Client: The target is an EF-hand domain-containing protein, or part of one: MADFSLARTRNMARKEFAHYEAVSAVVPGEGGYSAAIAVKALGASSAPRFHKVLDEQKFKTAHDADQAAAQQLEQLADVDQDGELSWKNY

The starting binder is a nanobody: DVQLVESGGGLVQPGGSLRLSCAASGFINGVIEMGWFRQAPGKEREFIGSILTFPGYIFYAVSEKGRFTISRDNSKNTLYLQMNSLRPEDTAVYYCAAEHLNGGKYYYYWGQGTLVTVSS

Co-folded model of the target and the binder:
Amino acid sequence: MADFSLARTRNMARKEFAHYEAVSAVVPGEGGYSAAIAVKALGASSAPRFHKVLDEQKFKTAHDADQAAAQQLEQLADVDQDGELSWKNY
Amino acid sequence: DVQLVESGGGLVQPGGSLRLSCAASGFINGVIEMGWFRQAPGKEREFIGSILTFPGYIFYAVSEKGRFTISRDNSKNTLYLQMNSLRPEDTAVYYCAAEHLNGGKYYYYWGQGTLVTVSS
């Protein structure tokens, strides 16, 4: 029997780190949509936390914001044990 | 504001199943996450799991993985919690919560809760 849970994550917008999993996410708001990364501590009973990314950028559609969030997730190097993001150097 | 109404709680025998529902109404367009929490007598409220509005990814607390399943029906703005293989330790008030982000601040809205009792 196919695992139906795979359909919810097929776009590859998820990374797993030592202490957290991170997924791309979208925040609707006034003036459009914002890109975000949601992080959830592995092995803990705490709720996920949202980090807005690409400050000041608004997108007209949820799809565009999700694509931007997924691109930001690709540049994410680590989520530390306190749930804070660190980025790849360029 | 967001209003949340839970239903489906009740008395069930160990090993049984229940499906909880949470109907959301009001200003739901700003909701970024909906989830389930529970609070047993004398204990802190604990996270069960949640679903992100975009992209619909589901997080679970590690202790509940495998027995509980979260789903949602966007056409009805309703969140579900399917609970299987229930144990007396699952006895608690179950709360639906919605996370809203407005003006750079996070807001949580809570339902009134629905009681689940697991006992012979």

Where do they meet?

Consultant: Mainly along target strands bearing R14, E21, V23, V27 and F50, and a loop around P48. Numbering is sequential along each chain, not an antibody scheme. All structures and outcomes here are computed predictions, plausible but unmeasured.

Client: The first trial substitutes Y to N at position 57 and L to Q at position 101. Does that reduce binding?

Consultant: Yes, predicted binding falls sharply. In CDR2, Y57 hydrogen-bonds to target R14 and E21, while L101 in CDR3 rests against target V27 and K52. The variant cannot be placed reliably, so its contacts are unknown, and neither substitution can be singled out.

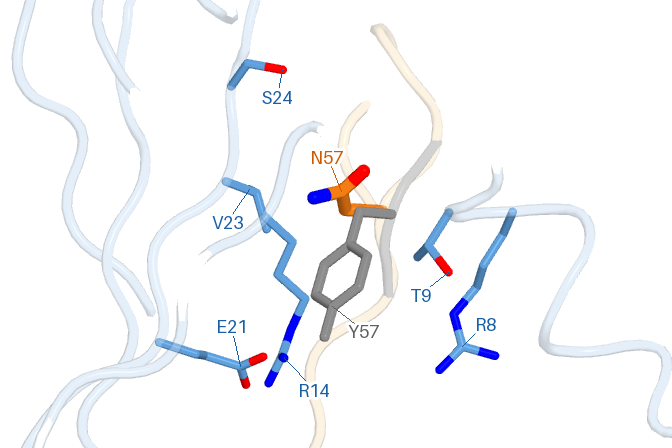
Y to N at position 57, overlaid on the earlier pose, with the old side chain gray, the new orange, and target residues including R14, E21 and V23 blue. Here and below, any dashes link polar atoms that lie close in one sampled model; the description keeps to bonds found in a majority of the models.

Client: Do E to V at position 33 and I to D at position 58 improve binding, or are they a liability?

Consultant: They're a large predicted liability. In CDR1, E33 touches target P48 and F50, whereas valine reaches only F50. Binder position 58 makes no lasting contact either way. The lost contact or the new charge could be responsible.

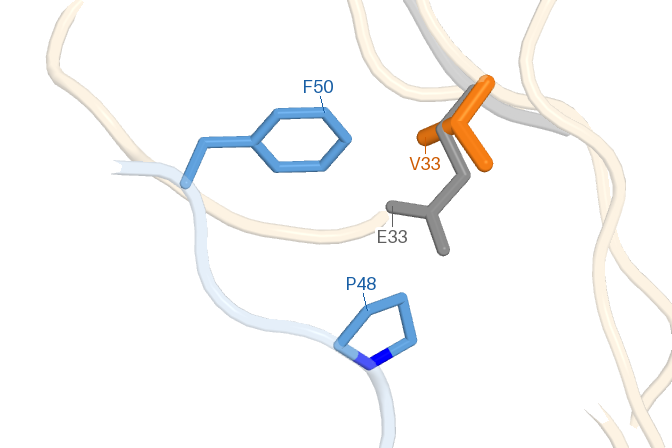
E to V at position 33, with target P48 and F50.

Client: Is the variant with E to M at position 33 and E to L at position 99 worse than the running best?

Consultant: No, it's predicted to bind better, and becomes the running best. Methionine keeps the contacts with target P48 and F50, and leucine in CDR3 still meets F50. Nonpolar side chains probably suit that greasy patch better than carboxylates, though their separate contributions are unknown.

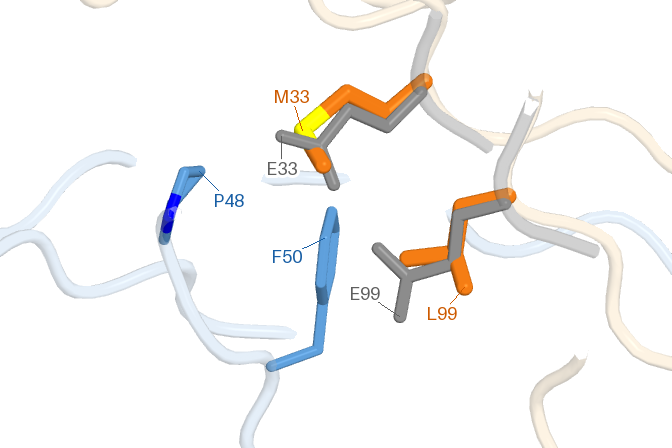
E to M at position 33 and E to L at position 99, with target P48 and F50.

Client: Does S to Y at position 50 reduce binding?

Consultant: Yes, modelled binding drops steeply. This CDR2 serine only grazes target P48. Tyrosine presses against target A47 and P48 and hydrogen-bonds to the A47 backbone, but binder F47 loses its P48 contact, suggesting crowding.

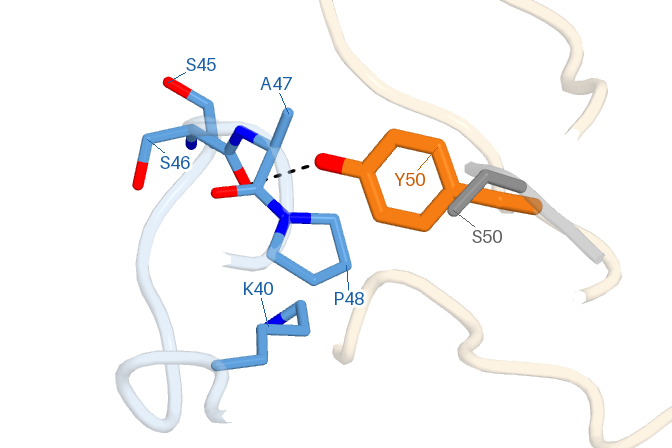
S to Y at position 50, with the target loop around A47 and P48.

Client: Does I to T at position 58 help, or is it a liability?

Consultant: Neither; it's predicted to be neutral, so isoleucine stays. Neither side chain steadily engages the target, which may explain the tolerance.

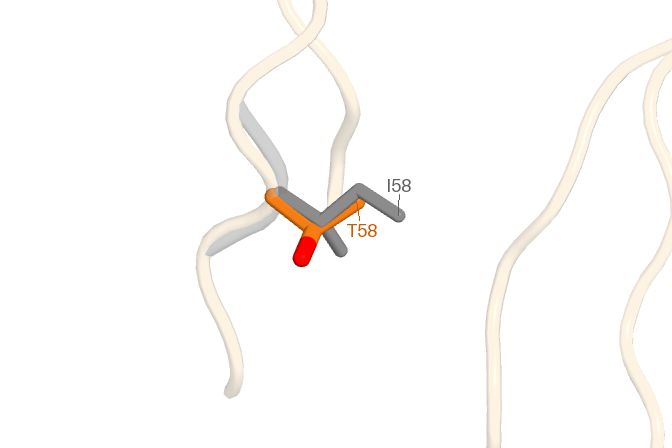
I to T at position 58, with no target residue close enough to draw.

Client: Is the variant with F to H at position 54 and Y to K at position 57 worse than the running best?

Consultant: Yes, far worse in predicted binding. Histidine preserves this CDR2 position's backbone hydrogen bond to target V26 and its contacts with V26 and A62. Lysine loses tyrosine's hydrogen bonds and puts a positive charge beside target R14, making it the likelier cause, though unproven.

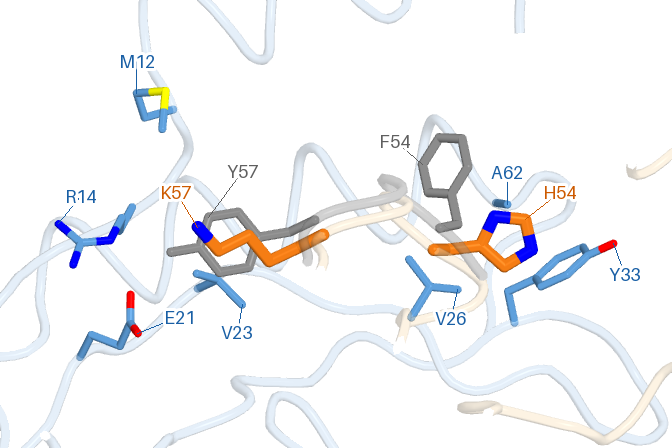
F to H at position 54 and Y to K at position 57, with target R14, E21, V26 and A62.

Client: Does Y to F at position 108 reduce binding?

Consultant: Yes, the predicted loss is large. This CDR3 tyrosine merely brushes target A47, and phenylalanine has no stable contact. The contacts don't explain so large an effect.

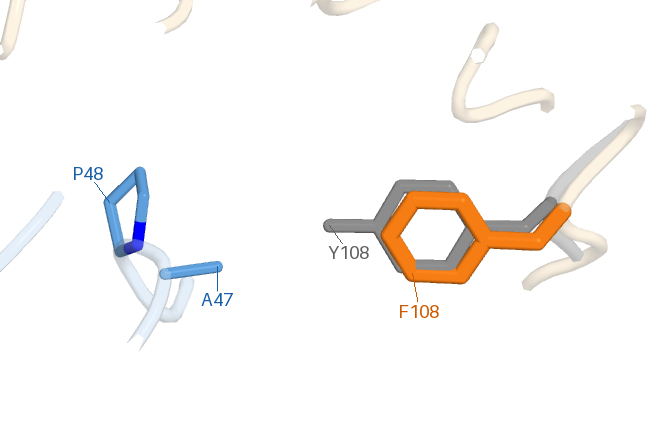
Y to F at position 108, with target A47 and P48.

Client: Do F to Y at position 54 and F to W at position 59 improve binding, or hurt it?

Consultant: They're predicted to hurt it. Tyrosine additionally reaches target D66, while tryptophan, also in CDR2, adds target V39 and a hydrogen bond to E21. However, binder Y57 stops resting against target R14, so the added bulk may disturb a neighbour.

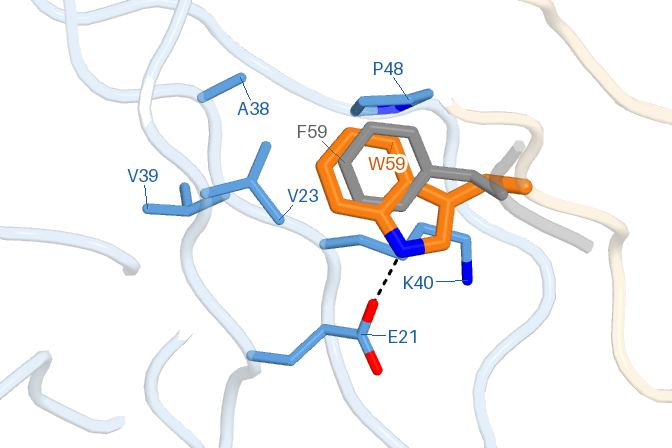
F to W at position 59, with target E21, V23, V39 and K40.

Client: Is the variant with F to L at position 54 and Y to W at position 57 worse than the running best?

Consultant: Yes, it's expected to bind far worse. Leucine holds target V26 but loses A62. Tryptophan trades the hydrogen bonds to target R14 and E21 for one to the S24 backbone, and binder F59 loses target A38. Either substitution could be costly.

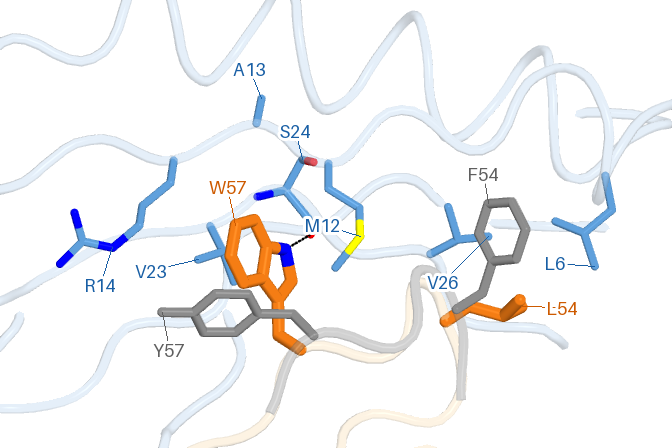
F to L at position 54 and Y to W at position 57, with target R14, V23, S24 and V26.

Client: Do S to V at position 50 and Y to N at position 106 reduce binding?

Consultant: Yes, they reduce predicted binding. Valine sits more snugly against target P48, but asparagine gives up the CDR3 tyrosine's contact with target F50. Binder Y57 also fits less closely against target E21. Losing the ring may matter, but this trial doesn't isolate it.

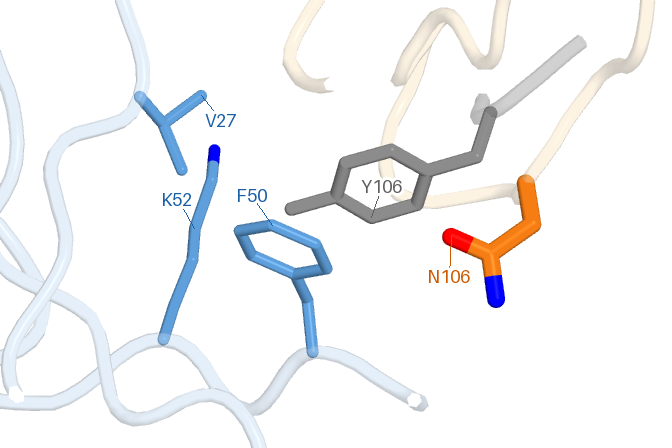
Y to N at position 106, with target V27, F50 and K52.

Client: Does Y to F at position 106 improve binding, or is it a liability?

Consultant: It improves predicted binding and is carried forward. The ring stays against target F50, and binder L101 picks up contact with target K52. The hydroxyl, which bonds to the target's F50 backbone in the starting design, no longer does so by this stage, so a fully nonpolar ring may fit better.

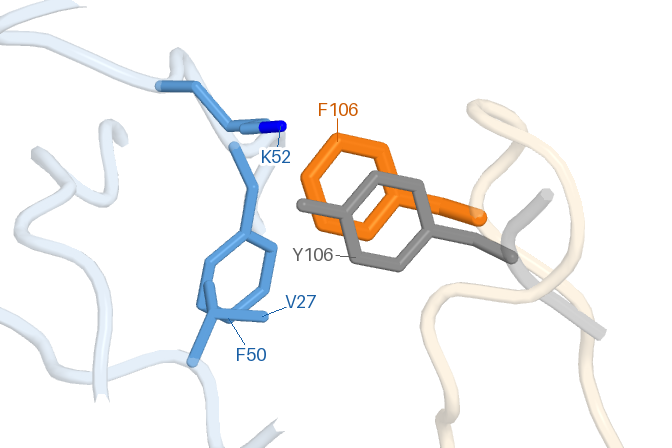
Y to F at position 106, with target V27, F50 and K52.

Client: Is I to P at position 32 worse for binding than the running best?

Consultant: No, the predictions are comparable, and isoleucine stays. Proline retains this CDR1 position's contacts with target V27 and F50 and adds P28, while binder F106 reaches target V27. The extra contacts bring no clear gain.

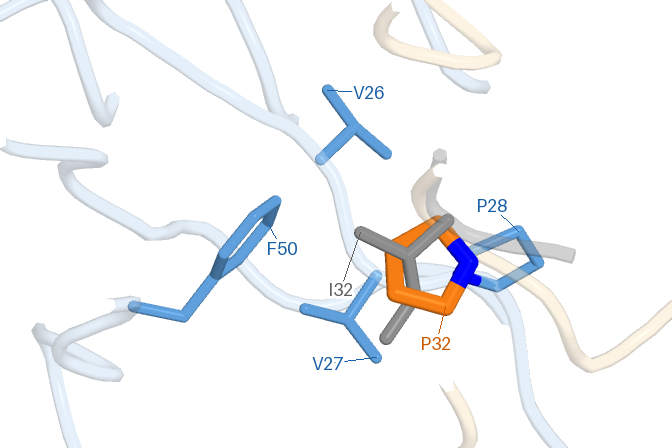
I to P at position 32, with target V27, P28 and F50.

Client: Does P to T at position 55 reduce binding?

Consultant: No, modelled binding increases, giving a new running best. This CDR2 residue shifts from target N11 and M12 to D66. Binder F54 gains target P28 and Y33, and framework F37 gains target A47, though binder Y57 sits less closely against target E21. Removing proline's constraint may let the loop settle better.

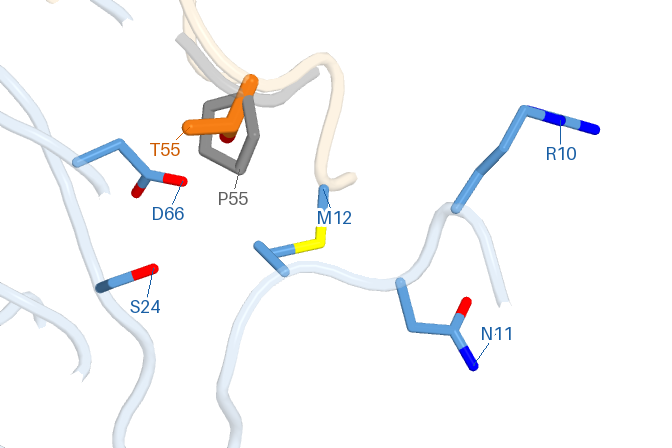
P to T at position 55, with target N11, M12 and D66.

Client: Is Y to D at position 57 an improvement or a liability?

Consultant: A severe predicted liability. Aspartate forms a salt bridge with target R10 but abandons M12, R14, E21 and V23, and binder F37, F59 and L101 lose contacts too. A charge pair apparently cannot replace tyrosine's ring and hydrogen bonds.

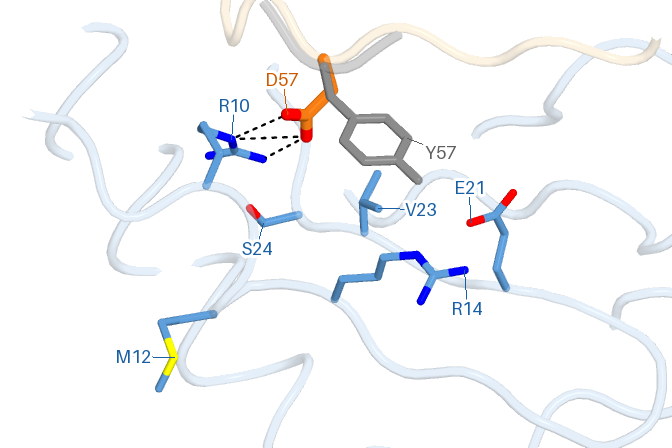
Y to D at position 57, with target R10, R14, E21 and V23.

Client: Is G to Y at position 30 worse than the running best?

Consultant: No, computed binding is similar, so glycine stays. It lies at the fringe of target P28, where tyrosine contacts both P28 and G29. Covering this edge from CDR1 seems to add little.

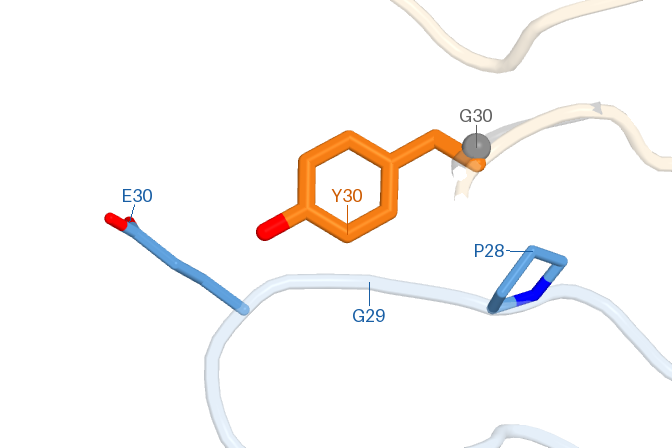
G to Y at position 30, with target P28, G29 and E30.

Client: Does I to A at position 32 reduce binding?

Consultant: Yes, predicted binding weakens. Alanine still touches target V27 and F50, but binder T55 loses target D66, despite contacts gained elsewhere. Since proline is tolerated here, alanine may simply offer too little nonpolar surface.

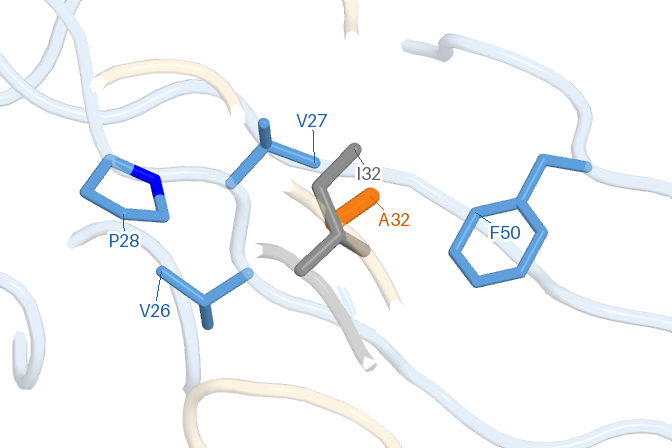
I to A at position 32, with target V27 and F50.

Client: Which design is best overall?

Consultant: The one combining E to M at position 33, P to T at position 55, E to L at position 99 and Y to F at position 106. It is predicted to bind far better than the start, with a confidently modelled interface: DVQLVESGGGLVQPGGSLRLSCAASGFINGVIMMGWFRQAPGKEREFIGSILTFTGYIFYAVSEKGRFTISRDNSKNTLYLQMNSLRPEDTAVYYCAALHLNGGKFYYYWGQGTLVTVSS

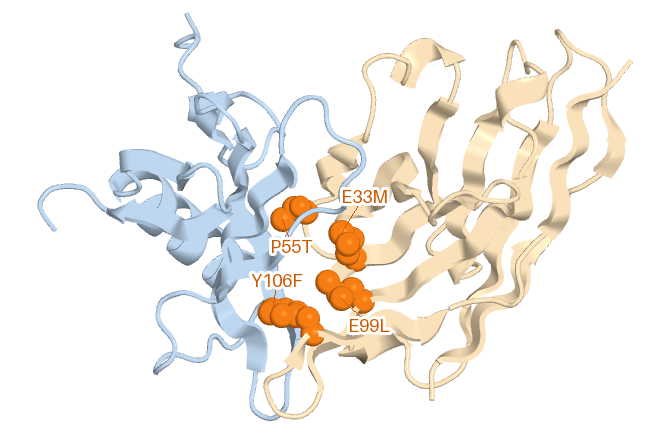
The final complex, with the target pale blue, the binder pale orange and side chains that differ from the start as orange spheres.

Client: What does this target want from a binder?

Consultant: The predictions favor nonpolar side chains around target F50, supplied by binder I32, M33, L52, L99 and F106, with L101 against target V27. They favor tyrosine at binder position 57, bonding to target R14 and E21, and threonine over proline at 55. Binder phenylalanines complete the surface: F54 by target V26, F59 across the strands, and F47 along the loop.

They also favor keeping binder position 50 small and retaining Y108, although its role is unexplained. Avoid charges at 57, shrinking 32 to alanine, and the pair of glutamates at 33 and 99. Extra contacts alone don't ensure better predicted binding, especially when neighbours lose theirs.